# Nanobody substitutions against a Pirellulaceae transport-associated domain protein

Target, a transport-associated domain protein from Pirellulaceae: MKDSIESRLRASLQRLGFSEIEVSSDDDGHVQLSGTVNNSSDRTSVLTIARTTPGVKRIANQVNVLS

Starting nanobody binder, numbered sequentially along the chain: QVQLQESGGGLVQAGGSLRLSCAASGSISNYDAMGWYRQAPGKEREFVAGITIDGSTLYADSVKGRFTISRDNAKNTVYLQMNSLKPEDTAVYYCAVQKLVPVRGGGSIYEIYYYWGQGTQVTVSS

This is the structural model for those sequences.
Amino acid sequence: MKDSIESRLRASLQRLGFSEIEVSSDDDGHVQLSGTVNNSSDRTSVLTIARTTPGVKRIANQVNVLS
Amino acid sequence: QVQLQESGGGLVQAGGSLRLSCAASGSISNYDAMGWYRQAPGKEREFVAGITIDGSTLYADSVKGRFTISRDNAKNTVYLQMNSLKPEDTAVYYCAVQKLVPVRGGGSIYEIYYYWGQGTQVTVSS
């Protein structure tokens, strides 16, 4: 069983409808998010999910918004 | 510096309700979020609910539909309405302010800092 920041964040994103977002994280809580969403509201939601995940200390938000 | 004052905890029967309040003082900005975390005996601290300054909310699955977070931006105060309480909700509840600070040099990289309250005990008896 793996209870990492990356696995918890990926699970949260999938549960909330953002399974297309790629997640990577190191042991120091440095998270990188990438992929695409359909609007800026979804990008905000992805950032909110990541920033509320325990252990996250730094976020590189490389998620792009499509038209 | 940010200081947090929590209130509203207590003992309640299962099925009952409580309303937690947390007032933040100090420097609060548009990038800051406020929220609630909880820690039950023998468990790690877990996220409960959060709200950004623009009103976007997020809930842990275990409380969705039963708990409601709201904020009064004029008072920098956040509330957690807890309905249909269960013994499993028994925990110390911590208010938090989360600051999201851009890393110098631009880009989309942010550092996260937390300020925590002292915690308020919520006990739900069966």
């Amino acid at each position: 069983m793996k209870d990492s920041i990356e696995s918890r964040l990926r699970a949260s994103l999938q549960r909330l409808g953002f399974s297309e977002i790629e997640v990577s994280s190191d042991d120091d809580g440095h998270v990188q998010l990438s992929g695409t969403v359909n609007n800026s509201s979804d990008r905000t939601s992805v950032l909110t999910i990541a920033r509320t995940t325990p252990g996250v200390k730094r976020i590189a938000n490389q998620v792009n918004v499509l038209s | 510096q940010v200081q947090l004052q929590e209130s509203g905890g207590g003992l309640v029967q299962a099925g009952g309700s409580l309303r937690l309040s947390c007032a933040a003082s100090g420097s609060i900005s548009n990038y800051d979020a406020m929220g609630w975390y909880r820690q039950a005996p023998g468990k790690e601290r877990e996220f409960v609910a959060g709200i950004t300054i623009d009103g976007s909310t997020l809930y842990a699955d275990s409380v969705k539909g039963r708990f409601t977070i709201s904020r009064d931006n004029a008072k920098n105060t956040v509330y957690l309405q807890m309905n249909s309480l269960k013994p499993e909700d028994t925990a110390v509840y911590y208010c938090a302010v989360q600051k999201l600070v851009p890393v110098r040099g631009g880009g989309s990289i942010y550092e996260i800092y937390y300020y925590w309250g002292q915690g308020t005990q919520v006990t739900v008896s069966s």

All structures and effects here are computed by comparing predicted interfaces, and none is measured.

## 1. Positions 52 and 111

The binder's CDR2 residue Thr52 grazes target Thr48 and Arg51, while its CDR3 residue Glu111 packs against target Arg58 and forms a salt bridge with it. Will the target be bound less tightly after p.Thr52Leu and p.Glu111Asp?

No, about equally tightly, by prediction, so the starting design remains the parent. Leu52 makes equally faint contact, and Asp111 loses the packing but keeps the salt bridge, suggesting that charge matters more than length there.

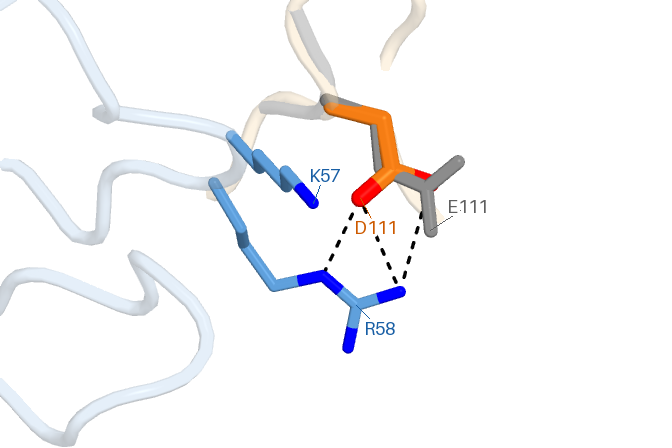
Binder p.Glu111Asp beside target Lys57 and Arg58, with the old side chain gray, the new one orange and target residues blue. Only one of the repeated predictions is pictured each time, with dashes for its possible hydrogen bonds; the text follows the consensus of the predictions, so the two can differ.

## 2. Positions 58, 98, 108 and 114

Binder Leu58 rests on the target's helical Thr48, Ile49 and Thr52. In CDR3, Gln98 and Tyr114 hydrogen-bond to target Arg51, and Ser108 pairs backbones with target Asn61. Do p.Leu58Thr, p.Gln98Asp, p.Ser108His and p.Tyr114Glu render the binder less effective?

Yes, predicted binding is less effective. No reliable pose emerges, so the cause is uncertain, but adding acids near an arginine evidently guarantees nothing.

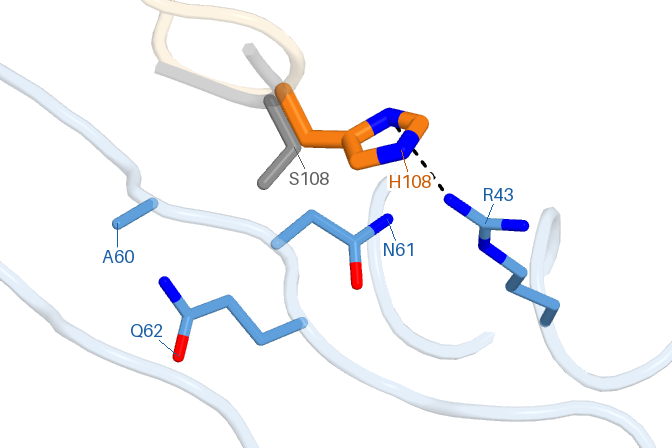
p.Ser108His near target Ala60, Asn61 and Gln62.

## 3. Positions 31 and 109

The backbone of Tyr31, in the binder's CDR1, hydrogen-bonds to target Arg51, and Ile109 lies against the target strand at Arg58 and Ala60. Are p.Tyr31His and p.Ile109Arg deleterious to binding?

Yes, they are predicted to be deleterious, and the binder cannot be placed with confidence. One possibility is that Arg109 repels target Arg58.

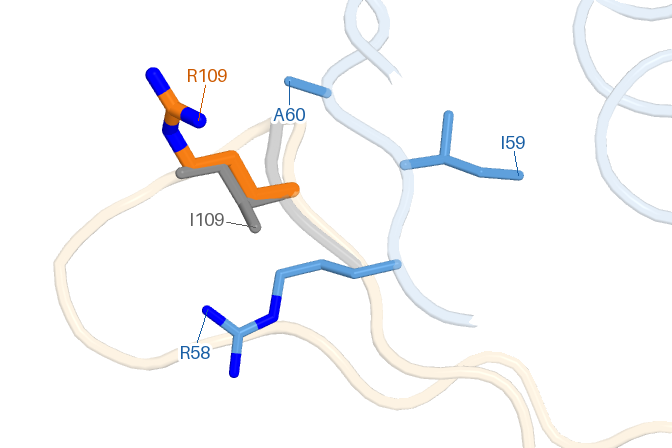
p.Ile109Arg beside target Arg58, Ile59 and Ala60.

## 4. Positions 33, 100, 110 and 114

Binder Ala33 brushes target Arg51, Leu100 packs against target Leu47 and Arg51, and Tyr110 and Tyr114 bond to the backbones of target Ile59 and Arg51, respectively. How do p.Ala33Tyr, p.Leu100Tyr, p.Tyr110Ser and p.Tyr114Arg rate as a modification?

Neutral, most likely, for predicted binding, and the parent stays. Ser110 keeps the backbone bond. Tyr33 and framework Tyr37 reach target Thr52, and Arg114 adds a bond to target Val56. However, Tyr100 misses target Leu47, and binder Leu58 and Gln98 lose contacts, so gains and losses may cancel.

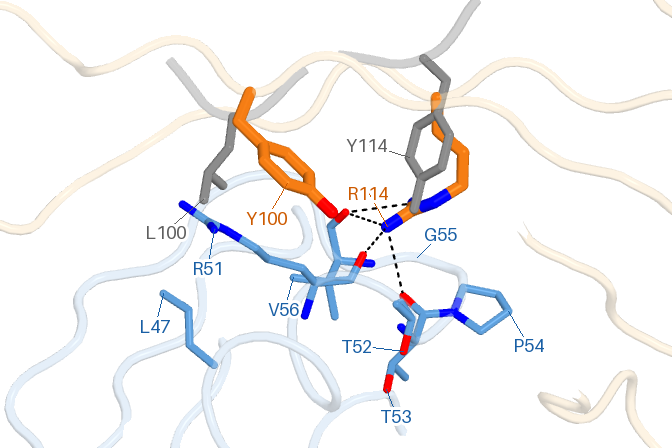
p.Tyr114Arg and p.Leu100Tyr near target Leu47, Arg51 and Val56.

## 5. Positions 32, 33, 109 and 112

Binder Asp32 and Ala33 skim target Arg51, and Ile109 covers target Arg58 and Ala60. Ile112 nestles among target Arg51, Val56, Lys57 and Ile59, pairing backbones with that lysine. With p.Asp32Gly, p.Ala33Ile, p.Ile109Arg and p.Ile112Val, would the binder hold on more firmly?

No, less firmly, according to the model, which finds no dependable pose. Arg109 is again suspect, and the smaller Val112 may underfill its niche.

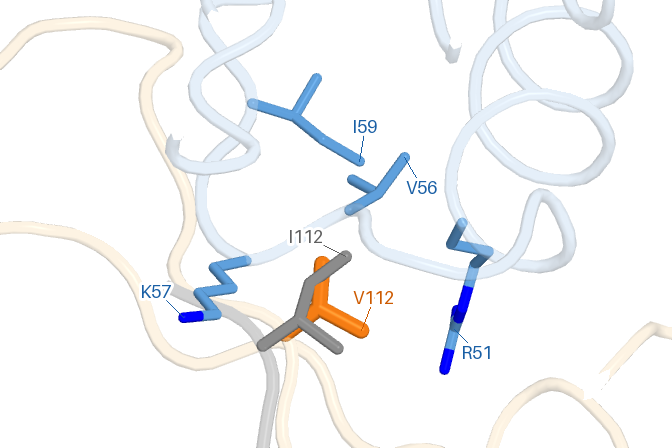
p.Ile112Val among target Arg51, Val56, Lys57 and Ile59.

## 6. Positions 33, 58, 111 and 112

Binder Ala33 hardly reaches target Arg51, Leu58 lies on the target helix, Glu111 pairs with target Arg58, and Ile112 fills the niche beside target Val56. Will the target be bound less tightly after p.Ala33Leu, p.Leu58Thr, p.Glu111Asp and p.Ile112Leu?

No, far more tightly in the prediction, and this design becomes the parent. Leu33 now packs against target Arg51, and binder Val103 against target Arg58. Asp111 keeps the salt bridge and Leu112 the niche, while Thr58 only grazes the helix. Better cover for the arginines' hydrocarbon stems may explain the gain, though no substitution can be credited alone.

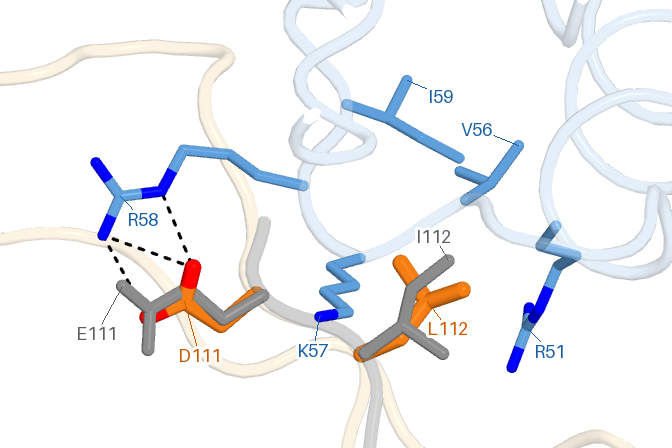
p.Ile112Leu and p.Glu111Asp near target Arg51, Val56, Arg58 and Ile59.

## 7. Positions 58, 109, 110 and 112

Binder Thr58 skims the target helix, while Ile109, Tyr110 and Leu112 run along the target strand and the loop before it. Do p.Thr58Asp, p.Ile109Met, p.Tyr110Ala and p.Leu112Gln render the binder less effective?

Yes, far less effective, as modelled, with no trustworthy pose. Polar Gln112 may be ill suited to hydrophobic target Val56 and Ile59.

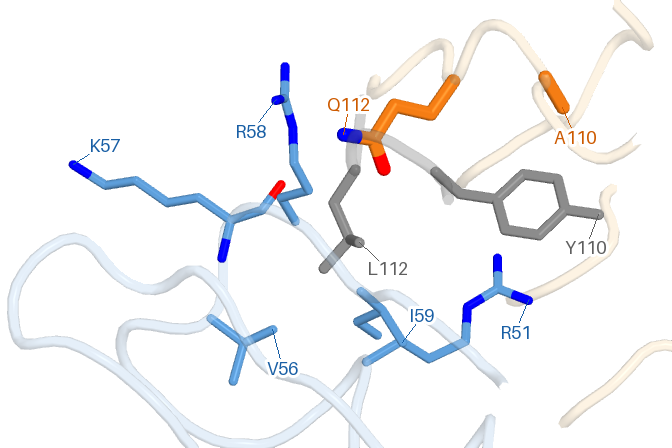
p.Leu112Gln and p.Tyr110Ala, laid onto the parent's pose, near target Val56 and Ile59.

## 8. Positions 54 and 110

Asp54, in the binder's CDR2, just reaches target Thr44, and Tyr110 pairs backbones with target Ile59. Are p.Asp54Ser and p.Tyr110Lys deleterious?

Yes, severely so for predicted binding, and the pose becomes uncertain. Both make the binder more positive, which may be unwelcome at this arginine-rich site.

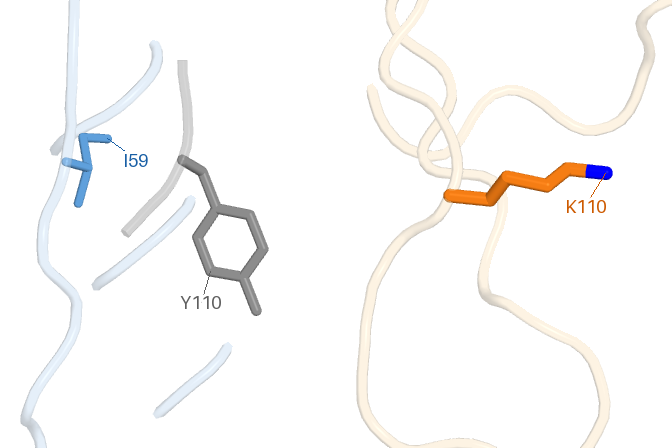
p.Tyr110Lys, laid onto the parent's pose, beside target Ile59.

## 9. Positions 33 and 98

Binder Leu33 and Gln98 both press against target Arg51, and Gln98 also hydrogen-bonds to its side chain and backbone. How do p.Leu33Gly and p.Gln98Leu rate?

Very harmful, most likely, to computed binding. No convincing pose remains. Glycine has no side chain to pack, and leucine's cannot hydrogen-bond, so the arginine probably loses both kinds of support.

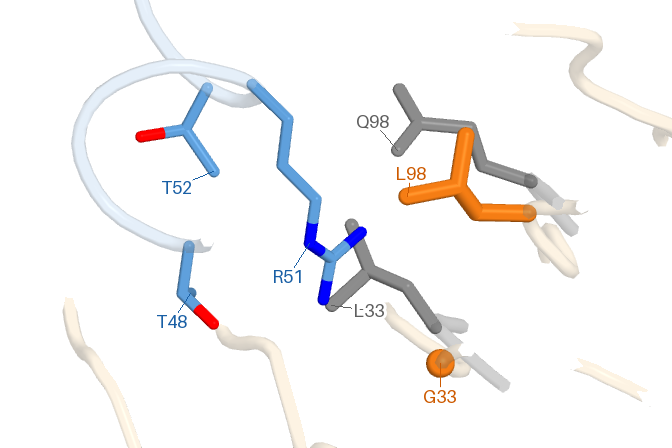
p.Gln98Leu and p.Leu33Gly near target Thr48, Arg51 and Thr52.

## 10. Positions 52, 98, 108 and 111

Binder Thr52 now packs against target Thr48, while Gln98, Ser108 and Asp111 engage target Arg51, Asn61 and Arg58, respectively. With p.Thr52Asn, p.Gln98Glu, p.Ser108Asn and p.Asp111Gly, would the binder hold on more firmly?

No, its predicted hold is far weaker and its placement unreliable. Gly111 cannot form a salt bridge, and Glu98 lacks glutamine's side-chain hydrogen-bond donor. Either loss could contribute.

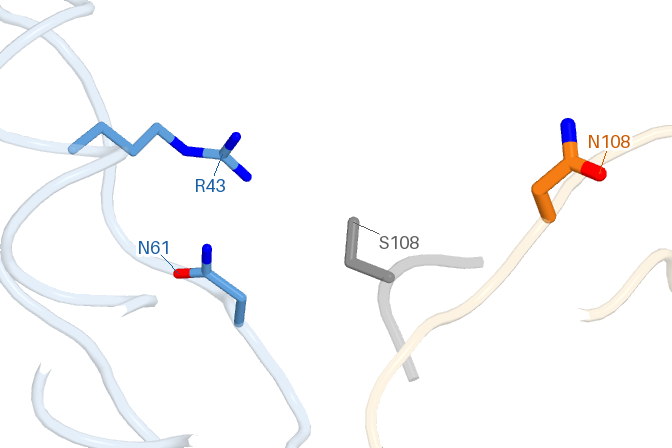
p.Ser108Asn, laid onto the parent's pose, near target Arg43 and Asn61.

## 11. Positions 33, 58, 100 and 112

Binder Leu33, Leu100 and Leu112 all pack against target Arg51, and Thr58 brushes the same helix. Will the target be bound less tightly after p.Leu33Arg, p.Thr58Val, p.Leu100Val and p.Leu112Asp?

Yes, far less tightly, the model predicts, without settling on a pose. Plausibly Arg33 repels target Arg51, or Asp112 brings charge into a niche that favors hydrocarbon.

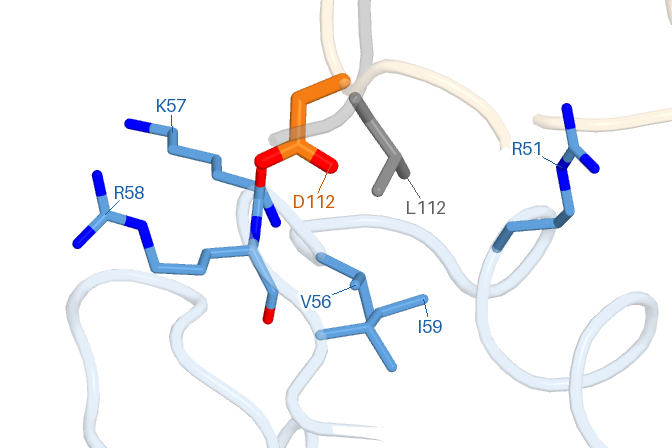
p.Leu112Asp, laid onto the parent's pose, among target Arg51, Val56 and Ile59.

## 12. Positions 33, 103, 111 and 112

Binder Leu33 and Leu112 flank target Arg51, while Val103 and Asp111 hold target Arg58. Do p.Leu33Thr, p.Val103Gln, p.Asp111Tyr and p.Leu112Tyr render the binder less effective?

Yes, predicted binding is much poorer, and no pose is credible. Tyr111 gives up the negative charge, and Tyr112 may be too bulky for its niche.

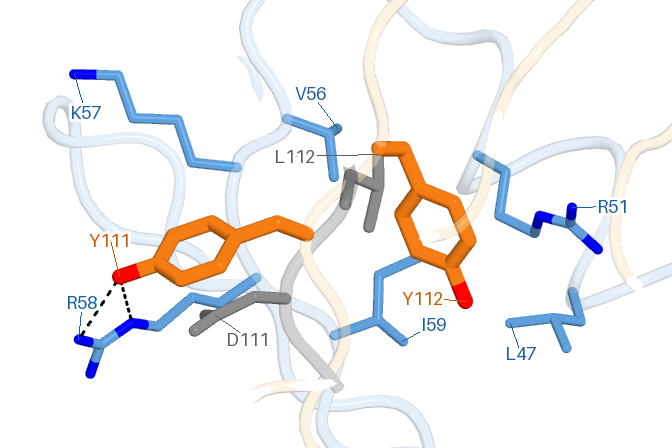
p.Leu112Tyr and p.Asp111Tyr near target Arg51, Val56, Arg58 and Ile59.

## 13. Positions 32, 33, 99 and 110

In this parent, Asp32 forms a salt bridge with target Arg51, which Leu33 packs against and Lys99 grazes. Binder Tyr110 bonds to target Ile59. Are p.Asp32Gly, p.Leu33Phe, p.Lys99Arg and p.Tyr110Val deleterious?

Yes, strongly deleterious in the prediction, leaving the pose unresolved. Losing the salt bridge may contribute. Ring size at 33 is a less persuasive explanation, since step 4 accommodates tyrosine.

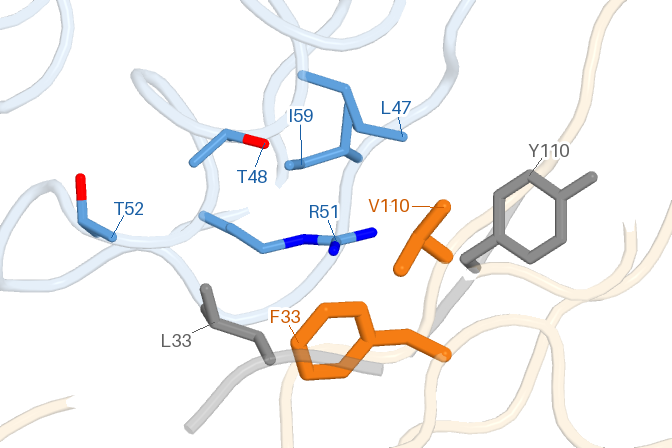
p.Tyr110Val and p.Leu33Phe near target Arg51, Thr52 and Ile59.

## 14. Positions 32 and 109

Binder Asp32 pairs with target Arg51, and Ile109 spans target Arg58 and Ala60. How do p.Asp32Pro and p.Ile109Asn rate?

Very harmful, most likely, to modelled binding. Pro32 packs against target Arg51 without a salt bridge, and Asn109 keeps target Ala60 but loses Arg58. Weakening the hold on both arginines is the probable cost.

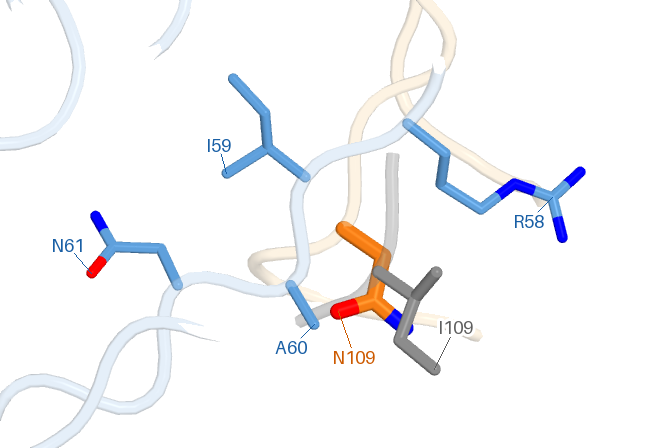
p.Ile109Asn beside target Arg58 and Ala60.

## 15. Positions 58, 98, 106 and 110

Binder Thr58 skims the target helix, Gln98 bonds to target Arg51, Gly106 has no lasting contact, and Tyr110 bonds to target Ile59. With p.Thr58Asn, p.Gln98Arg, p.Gly106Leu and p.Tyr110Glu, would the binder hold on more firmly?

No, less firmly, by prediction. Glu110 keeps the backbone bond and adds a salt bridge to target Arg51, but Arg98 trades its hydrogen bonds for a like charge beside that arginine. Binder Leu100 and Leu112 also slip off target Leu47 and Val56, respectively, while Asn58 and Leu106 offer little. The losses apparently outweigh the new bridge.

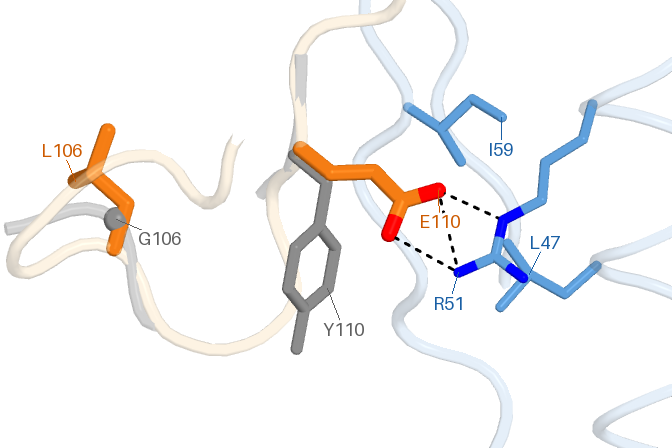
p.Tyr110Glu and p.Gly106Leu with target Leu47, Arg51 and Ile59.

## 16. Positions 32, 58, 109 and 114

Binder Asp32 pairs with target Arg51, Thr58 and Tyr114 lightly touch the target helix, and Ile109 covers target Arg58 and Ala60. Will the target be bound less tightly after p.Asp32Asn, p.Thr58Ser, p.Ile109Leu and p.Tyr114His?

Yes, less tightly in the model. Leu109 preserves the packing, and Ser58 and His114 remain peripheral. Neutral Asn32 loses the salt bridge, however, and binder Val103 leaves target Arg58, which together may explain the decline.

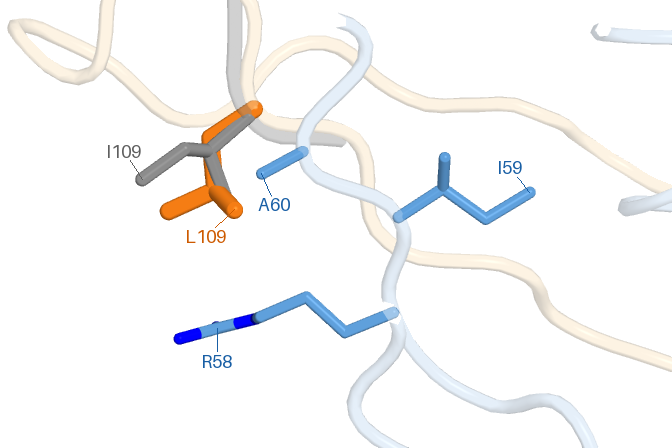
p.Ile109Leu beside target Arg58, Ile59 and Ala60.

## 17. Positions 52 and 99

Binder Thr52 rests on target Thr48, and Lys99 grazes target Arg51. Do p.Thr52Leu and p.Lys99Asn render the binder less effective?

No, it is predicted to be more effective, and it becomes the parent. Leu52 only brushes target Thr44, Thr48 and Arg51, and Asn99 scarcely meets that arginine, so contacts do not explain the gain. Removing a positive charge near target Arg51 may help, but neither substitution is tested alone.

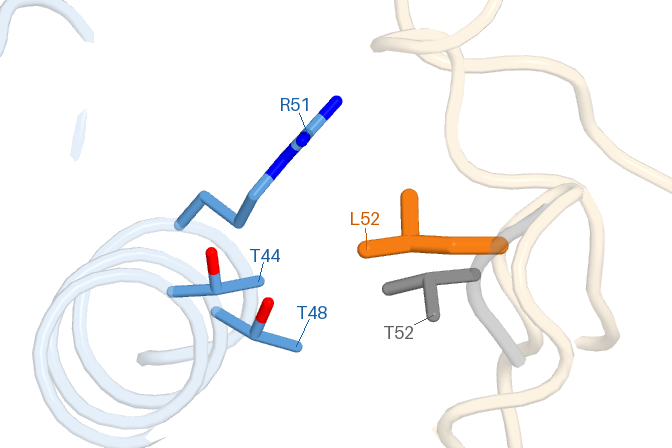
p.Thr52Leu near target Thr44, Thr48 and Arg51.

## 18. Positions 32 and 108

Binder Asp32 now only skims target Arg51, and Ser108 pairs backbones with target Asn61. Are p.Asp32Tyr and p.Ser108Tyr deleterious?

Yes, predicted binding suffers greatly, and no pose can be trusted. A large ring at 108 may disturb the backbone pairing, or the lost charge at 32 may matter even at a distance.

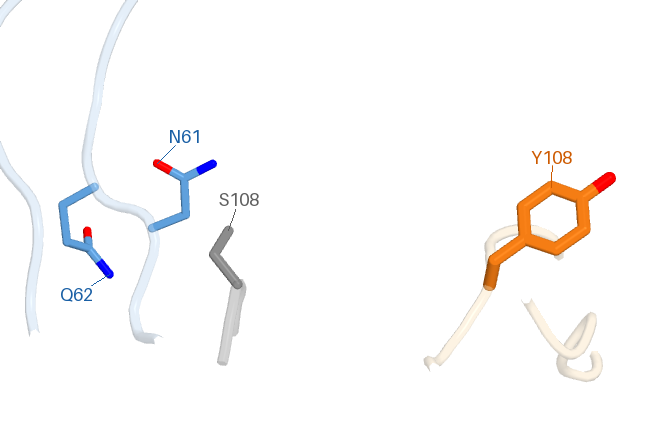
p.Ser108Tyr, laid onto the parent's pose, beside target Asn61 and Gln62.

## 19. Positions 32, 33, 100 and 111

Binder Asp32, Leu33 and Leu100 gather around target Arg51, and Asp111 pairs with target Arg58. How do p.Asp32Tyr, p.Leu33Trp, p.Leu100Trp and p.Asp111Gln rate?

Very harmful, most likely, to predicted binding, with the binder's placement in doubt. The large rings may crowd target Arg51, and neutral Gln111 cannot preserve the salt bridge.

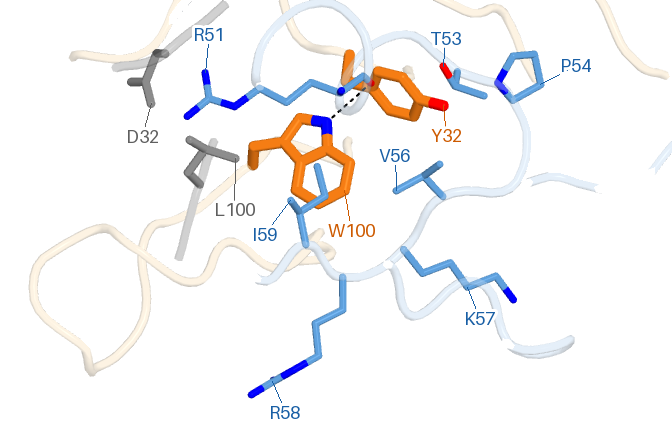
p.Leu100Trp and p.Asp32Tyr with target Arg51, Val56 and Ile59.

## What this target wants from a binder

The best design comes from step 17 and carries p.Ala33Leu, p.Thr52Leu, p.Leu58Thr, p.Lys99Asn, p.Glu111Asp and p.Ile112Leu. It is predicted to bind far better than the start, with moderate confidence in its interface.

Final sequence: QVQLQESGGGLVQAGGSLRLSCAASGSISNYDLMGWYRQAPGKEREFVAGILIDGSTTYADSVKGRFTISRDNAKNTVYLQMNSLKPEDTAVYYCAVQNLVPVRGGGSIYDLYYYWGQGTQVTVSS

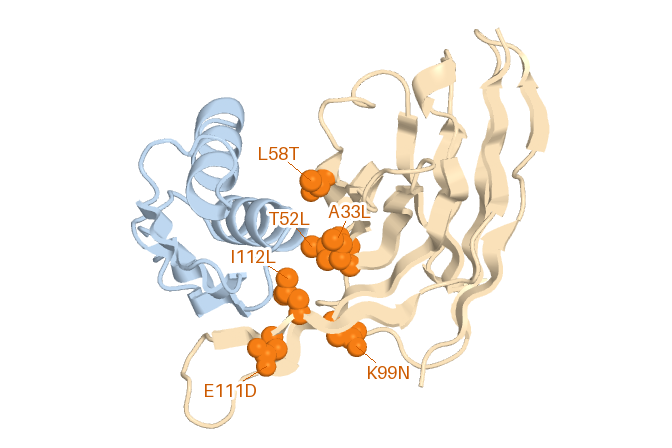
The final complex, with the target pale blue, the binder pale orange and side chains that differ from the start as orange spheres.

The predictions favor a binder that surrounds target Arg51 with leucines at 33, 100 and 112 and hydrogen-bonds to it through Gln98 and the backbone of Tyr31. For target Arg58, they favor an acid at binder 111 and hydrophobic packing from Val103 and Ile109. Binder Ser108, Tyr110 and Leu112 pair backbones with target Asn61, Ile59 and Lys57, adding CDR3 to the edge of the target's strand. In the framework, Phe47 rests on target Thr52, and Asp61 forms a salt bridge with target Arg15.

Because substitutions always come in groups, preferences at single positions are inferences. With that caution, the predictions favor keeping binder Asp32, Gln98 and a small side chain at 108. They disfavor polar or bulky residues at 112, loss of the acid at 111, and positive charge at 98 or 109, where it would face the target's arginines.